A leucine sat on a helix of the target, Fasciclin from Porphyromonas, with two arginines about a turn before it and an aspartate in the loop just beyond. This nonpolar side chain among charged neighbours marked the site addressed by a helical minibinder of 77 residues. All structures here were computed, and every effect on binding was judged from a model's assessment of the interface, with nothing measured.

Target sequence: MMKHILNFTIAAVVTMFTMASCTKFDIVDTGSSNGDHDMVMWDYFKADPYNWDSIMVMANHAGVKDIFDGTSKYGKDITFFGITNHSIRRYLLTNDLQKVTDIPADECREIILSNLIAGAMLVDDFIEGKPSEDTNELIGTGGKKYTTFSGKTLWIYTIKEPFGGVPQAGAKSIQIVALDTQKRIRVASTDIKTRTGVVQALDYNFTIKDI

Starting binder: MTPEEIVEIFIEYQRDNGGKPTPRMDQLFDKAAQDPRIKRQYRAIYAVWDQYDPNELNDEQLEALGEELVEAARREQ

Co-folded model of the target and the binder:
Amino acid sequence: MMKHILNFTIAAVVTMFTMASCTKFDIVDTGSSNGDHDMVMWDYFKADPYNWDSIMVMANHAGVKDIFDGTSKYGKDITFFGITNHSIRRYLLTNDLQKVTDIPADECREIILSNLIAGAMLVDDFIEGKPSEDTNELIGTGGKKYTTFSGKTLWIYTIKEPFGGVPQAGAKSIQIVALDTQKRIRVASTDIKTRTGVVQALDYNFTIKDI
Amino acid sequence: MTPEEIVEIFIEYQRDNGGKPTPRMDQLFDKAAQDPRIKRQYRAIYAVWDQYDPNELNDEQLEALGEELVEAARREQ
């Protein structure tokens, strides 16, 4: 069955990449291109409309395109926890909305600012941690708290994912606990570097206002 | 599209760890936008899905969730 073959294939690929010092492959592939992009973040979105067309519509509607051009008061040293088209389409469908601009402009602004932190943070810039073992506790050990541009608090830590059933044998992943919503969020595609910051693309289980 | 087919798309996408978009997921979005019966099933699946943290489920737990999702979708056919 494809599942068993995939597990063995992933093991071989991870070993090859670590030996070559190529960390392009993460635990999730969102179709985004990893590595350095010699362009502003807005142009990165334009180059991959399959993943980013809806966030561009949202940013224009909210009047905050300048954040992604690097010309806003927030500068070029930022991390965007990237909201993909899949996350936005889920929100529209589950809320009986027809298009992104059906979301009020001030809410669109709040959503975008809630997904932004100061600092162009790569996966290795985040602090290792462990989730809480107590189901009544949101915050585990390690990691660090960050404040978003909207004033939300995120507890962010990294873990090494299991691979082939072996604990901590896989790639490092970025884990987010949004304290205001009590939601746990995972980065699907790490370290998308642009001239105006880093995009950490959020996974399928994220939808708008989970932060 | 049947409840089982819809849920299989969700499980497939979860096993890619919220990863690479698939043609089947794109088709599901398009069908849900145009067919109220598929949309109701889609929304019912997420109502159950959101009670769990699917990224923390092992394979056995994810299969059990899939069965629960099929029942939720069937109720909305």

At the start, binder F29, A32 and Y42 gathered around that leucine, target L93. From the binder's third helix, K39 and R43 formed salt bridges with target D96, while Y46 and D50 met target R90. Binder D26 hydrogen-bonded to target Y50 and H86, and the binder's first helix and loops reached target R184, R186 and D203 to N205.

## Variant 1: A32→Q

A32→Q, in the binder's second helix, gave a poorer predicted binder than the start. Glutamine still touched target L93, but the pose moved. Binder F29 lost target H86 and L93, and binder D26 replaced D30 as the salt-bridge partner of target R89. The longer side chain may have crowded a space that suited alanine.

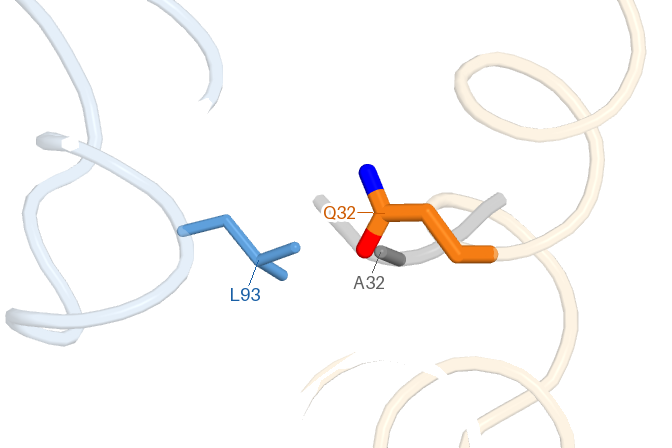
A32→Q beside target L93, with the old side chain in gray, the new one in orange and the target in blue. Here and below, any dashes link polar atoms that lie close in one sampled model; some don't hold up in repeat predictions, and the text doesn't count them.

## Variant 2: R43→K

With R43→K in the third helix, the design was a better predicted binder and became the best design so far. Lysine kept the salt bridge to target D96 and the contact with T94, giving up arginine's hydrogen bond to the T94 backbone. That bond was apparently dispensable. Perhaps the smaller charged group fitted more easily, though no new contact explained the gain.

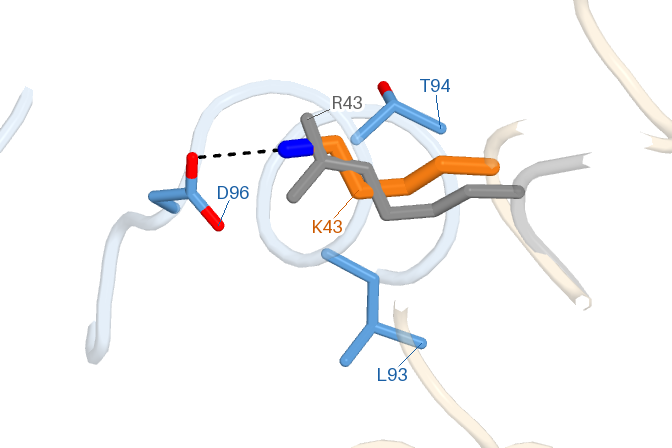
R43→K with target L93, T94 and D96.

## Variant 3: K39→Y

K39→Y, a turn earlier on the same helix, made a far poorer predicted binder. Tyrosine lay against target L93 and hydrogen-bonded to its backbone, but lysine's salt bridge with target D96 was gone. The binder shifted, and its K43 came away from target T94. A neutral ring seemed unable to replace a positive charge facing the aspartate.

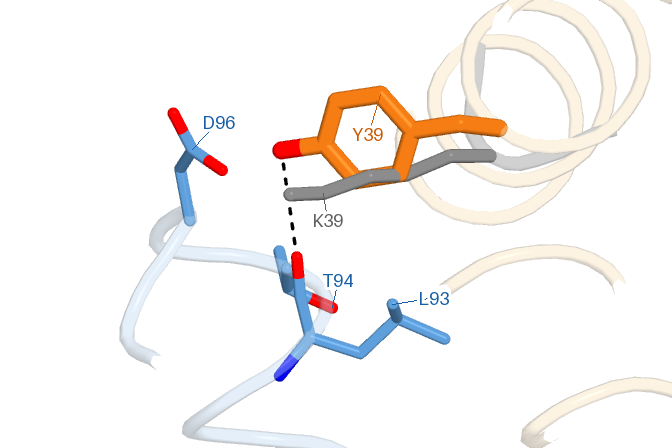
K39→Y with target L93, T94 and D96.

## Variant 4: N55→H

N55→H, in the loop after the third helix, left predicted binding about the same and was not kept. Like asparagine, histidine touched target R186 and hydrogen-bonded to D203, but it lacked the bond to N205. In the altered pose, binder D53 and E56 formed salt bridges with target R186, possibly offsetting that loss.

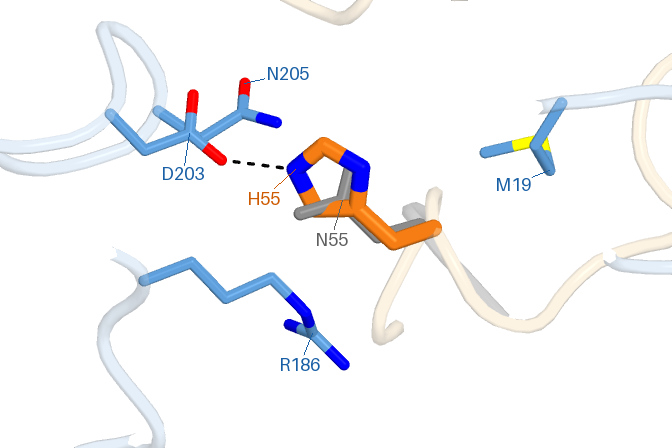
N55→H near target R186, D203 and N205, with the old binder laid onto the new pose.

## Variant 5: Y13→Q and Q51→R

Together, Y13→Q in the first helix and Q51→R in the third produced a better predicted binder, and both joined K43 in the best design so far. Tyrosine had rested on target Y204 and hydrogen-bonded to the backbone of Y204 and N205, whereas glutamine only grazed target H86. Binder position 51 had no lasting contact before or after.

As the pose changed, binder K20 settled against target Y204, while binder P21 left target Y50 and binder A32 left target L93. Removing the bulky ring may have allowed a more favorable seating, but neither mutation was tried alone, so neither could be credited.

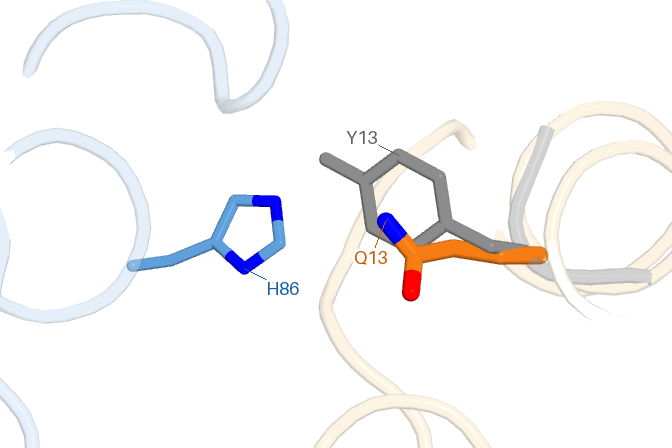
Y13→Q near target H86, with the old binder laid onto the new pose.

## Variant 6: P23→F and K43→H

Pairing P23→F in the second helix with K43→H in the third yielded a far poorer predicted binder. Neither residue at binder position 23 held a steady contact. Histidine hydrogen-bonded to the backbone of target L93, but lost lysine's packing against T94 and its salt bridge to D96. The pose moved, taking binder K20 and P21 off target Y204 and binder Y42 off target T94. Histidine is shorter than lysine and mostly neutral, so the missing charge pair was a plausible cause, although the phenylalanine could have contributed.

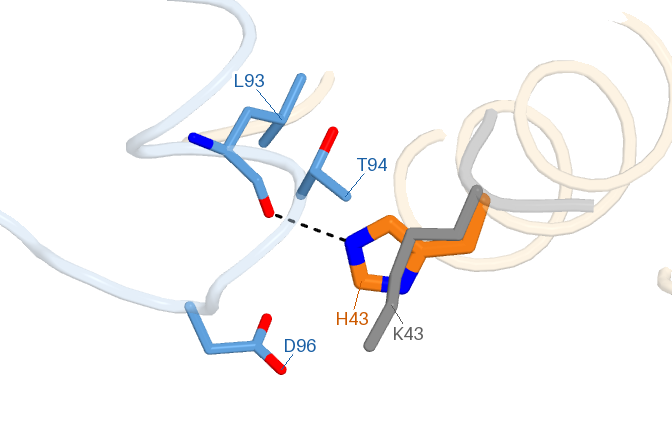
K43→H with target L93, T94 and D96.

## Variant 7: P23→D

P23→D alone was neither a better nor a poorer predicted binder, and proline stayed. The pose shifted, but aspartate, like proline, found no regular partner on the target. Both residues are common near the start of a helix, which may explain the tolerance.

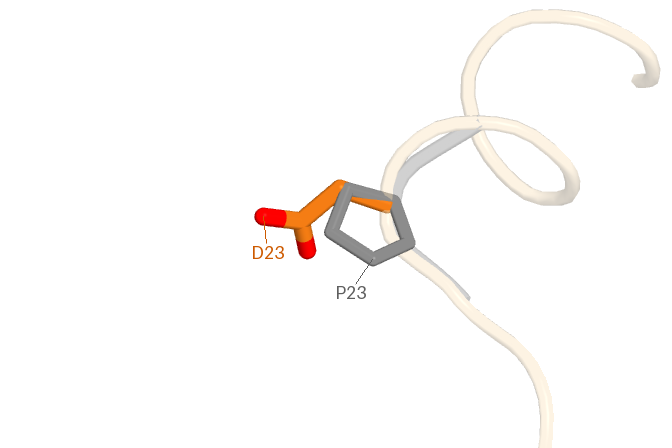
P23→D, with the old binder laid onto the new pose and no target residue close enough to draw.

## Variant 8: A72→V

A72→V, in the fourth helix, made little difference to predicted binding and was set aside. Neither side chain engaged the target consistently. Elsewhere, binder P54 came against target N205, without evident benefit.

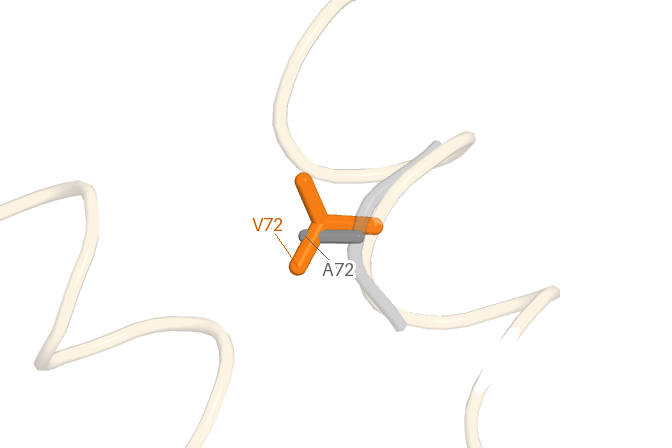
A72→V, with the old binder laid onto the new pose and no target residue within drawing range.

## Variant 9: K39→R

K39→R gave a comparable predicted binder, so the best design so far retained lysine. Arginine preserved the salt bridge to target D96 and added packing against L93, while binder D26 lost its salt bridge to target R89. Set beside the tyrosine variant, this suggested that either long, positive side chain could serve at position 39.

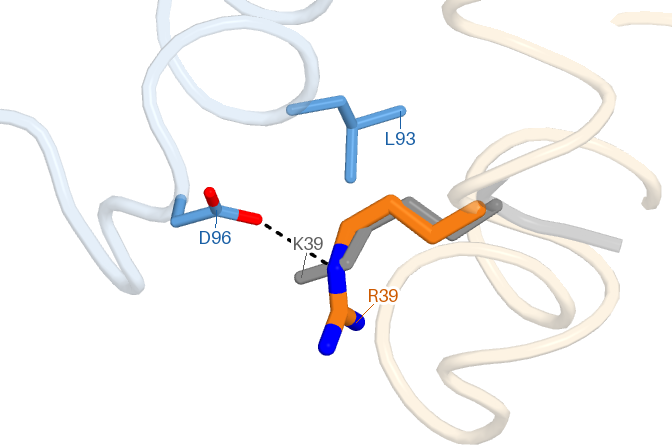
K39→R with target L93 and D96.

## Variant 10: E12→D and D26→N

The variant carrying E12→D in the first helix and D26→N in the second was a poorer predicted binder. Binder position 12 made no stable contact in either form. Binder D26 had packed against target Y50, hydrogen-bonded to it and formed a salt bridge with R89; neutral asparagine offered those residues only hydrogen bonds.

The pose also changed: binder Q13 and Q14 took over from K20 and P21 at target Y204, and binder M25 left target H86. Losing the charge may have mattered, but the mutations came together, and variant 9 had shed the same salt bridge without a net penalty.

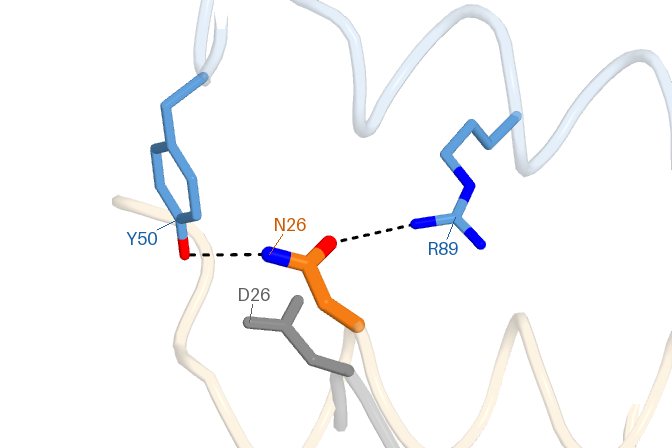
D26→N with target Y50 and R89.

## Variant 11: N55→H

N55→H, now on the design containing Q13 and R51, again left predicted binding essentially unchanged and was not retained. Histidine kept the hydrogen bond to target D203 and the packing against R186, but not asparagine's hydrogen bond to R186. In the shifted pose, binder D53 paired with that arginine, and binder A32 and K39 touched target L93, perhaps making an even trade.

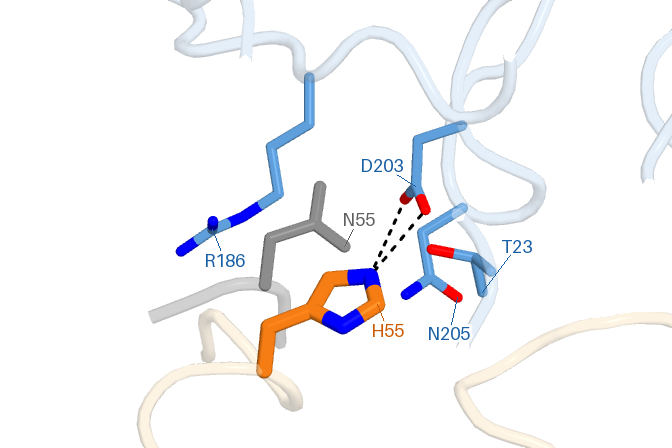
N55→H with target T23, R186, D203 and N205.

## Variant 12: P23→E

P23→E resulted in a similar predicted binder and was not carried forward. Glutamate made no persistent target contact, and the rest of the interface stayed as it was. As with aspartate, a negative charge here appeared to be tolerated.

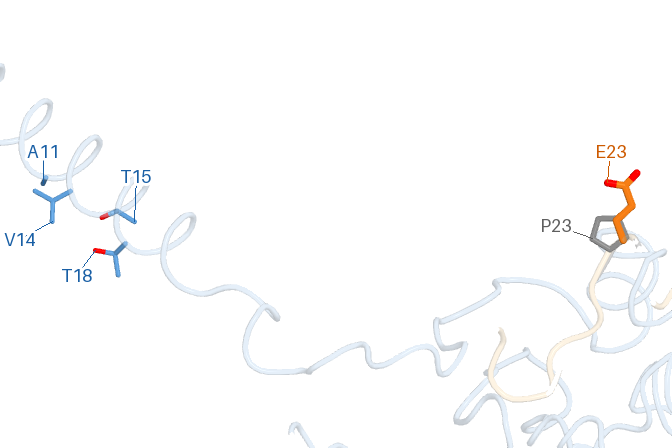
P23→E with target A11, V14, T15 and T18.

## Variant 13: E12→L

After E12→L, predicted binding was much as before, and glutamate remained in the best design so far. Neither residue held on to the target, which probably explained why exchanging a charge for a hydrophobic group mattered so little.

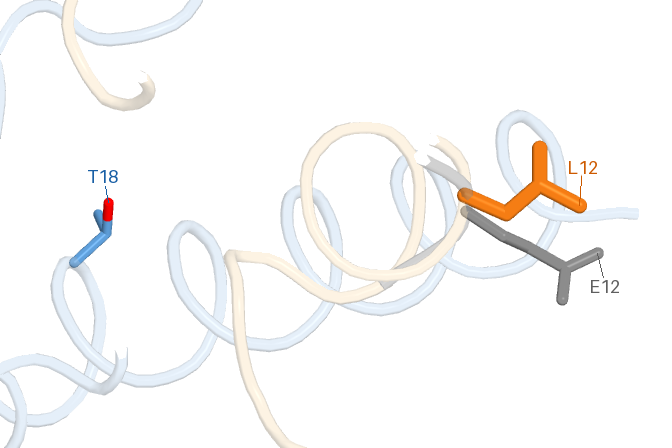
E12→L with target T18.

## Variant 14: N17→M and N55→V

N17→M in the first helix and N55→V in the loop gave a roughly equivalent predicted binder, and neither was kept. Methionine reached target F25, where asparagine had lacked a steady partner. Valine still lay against target R186, but its side chain could not hydrogen-bond to R186 or D203. The pose moved, bringing binder D53 to target R186 and binder A32 and K39 to target L93. Either the lost bonds contributed little or the new contacts compensated.

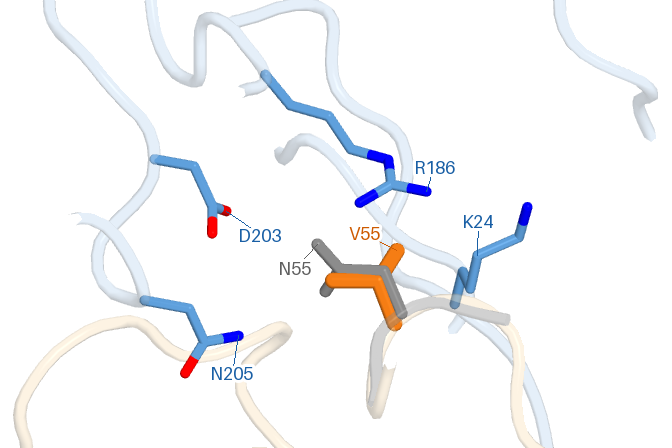
N55→V near target R186, D203 and N205, with the old binder laid onto the new pose.

## Variant 15: K39→M

The K39→M variant was a far poorer predicted binder. Methionine rested against target L93 in a shifted pose, with no salt bridge to D96. Because methionine resembles lysine in length and flexibility but carries no charge, this was the clearest indication that the positive charge mattered at position 39.

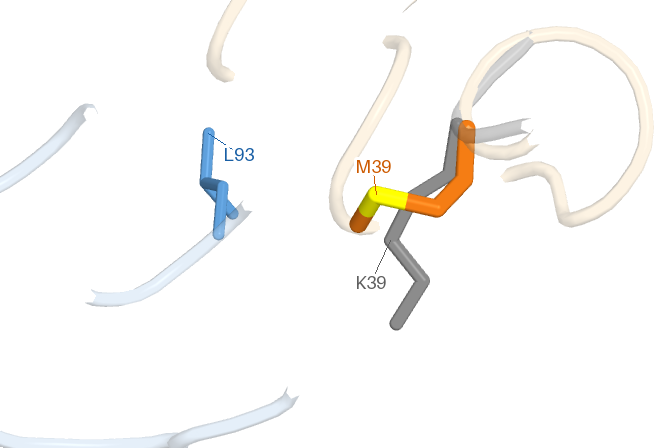
K39→M near target L93, with the old binder laid onto the new pose.

## Variant 16: Y42→M

Y42→M, in the third helix, made a better predicted binder and entered the best design so far. Tyrosine had touched target L93 and T94, while methionine touched only L93. Around it, binder K39 gained packing against target D96, binder K43 against target L93, and binder P54 against target N205. A flexible nonpolar chain may have fitted the leucine while letting the neighbouring lysines settle closer. Unlike at position 39, methionine here displaced no charge.

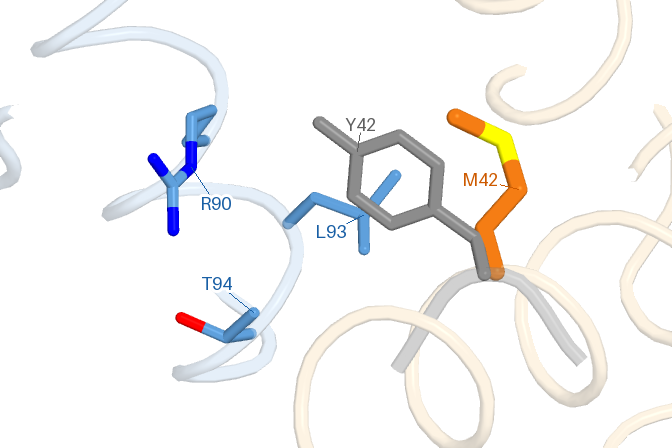
Y42→M with target R90, L93 and T94.

## Variant 17: D26→W and P54→E

Combining D26→W in the second helix with P54→E in the loop led to a poorer predicted binder. Tryptophan kept a hydrogen bond to target Y50 and spread across Y50, N85, H86 and R89, while the salt bridge to R89 passed to binder D30. Glutamate exchanged proline's contact with target N205 for one with target F25, and sat near the target's own D26, a like charge.

In the new pose, binder Y46 gained a hydrogen bond to target H86 but left T94, binder M25 lost target H86, and binder W49 lost its bond to target N205. Bulk, charge repulsion or both could have been responsible.

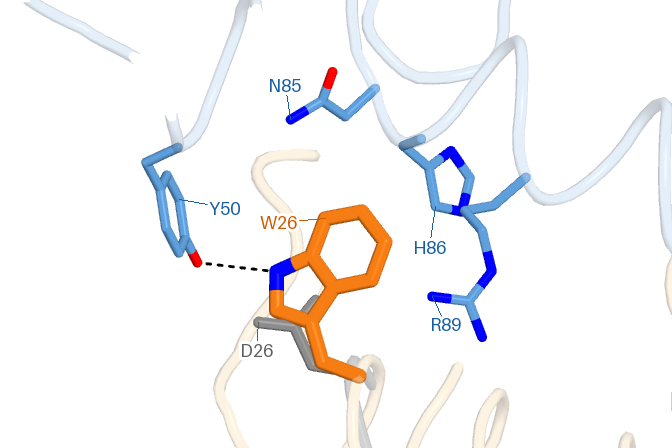
D26→W near target Y50, N85, H86 and R89, with the old binder laid onto the new pose.

## The final design and what the target favored

The best design overall was variant 16, which carried Y13→Q, Y42→M, R43→K and Q51→R. It was a far better predicted binder than the start, and its interface was modelled with confidence.

Final binder: MTPEEIVEIFIEQQRDNGGKPTPRMDQLFDKAAQDPRIKRQMKAIYAVWDRYDPNELNDEQLEALGEELVEAARREQ

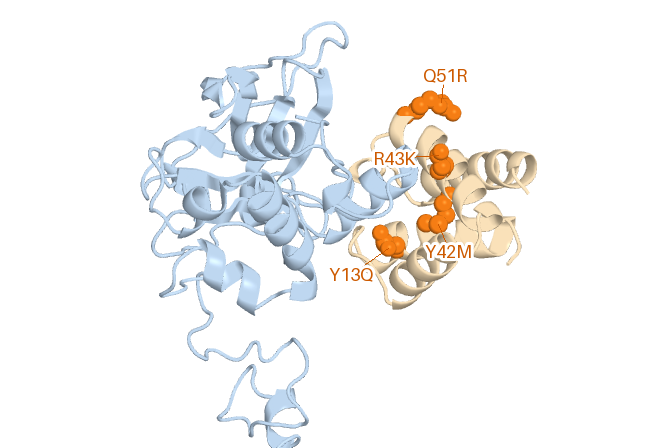
The whole final complex, with the target in pale blue, the binder in pale orange and the side chains that differ from the start as orange spheres.

Above all, the predictions favored long, positive side chains facing target D96: lysine or arginine at binder position 39, and preferably lysine at 43. Around target L93 they favored nonpolar packing without excess bulk, with methionine over tyrosine at binder position 42 and alanine over glutamine at 32.

Binder F29 lay across the target helix from H86 to L93, binder Y46 and D50 engaged target R90, and binder Q14 and W49 hydrogen-bonded to target N205. Binder K20 and P21 covered target Y204. These positions were never varied, so their importance rested on the modelled contacts alone. Aspartate at binder position 26, facing target Y50 and R89, was favored only in paired comparisons, as were binder Q13 and R51. Single mutations at binder positions 12, 23, 55 and 72 changed little.

The predictions argued most strongly against removing positive charge opposite target D96, even in exchange for new contacts with L93. More tentatively, they argued against crowding binder position 32, putting a neutral or bulky residue at 26, or placing an acid at 54 near the target's own negative charge.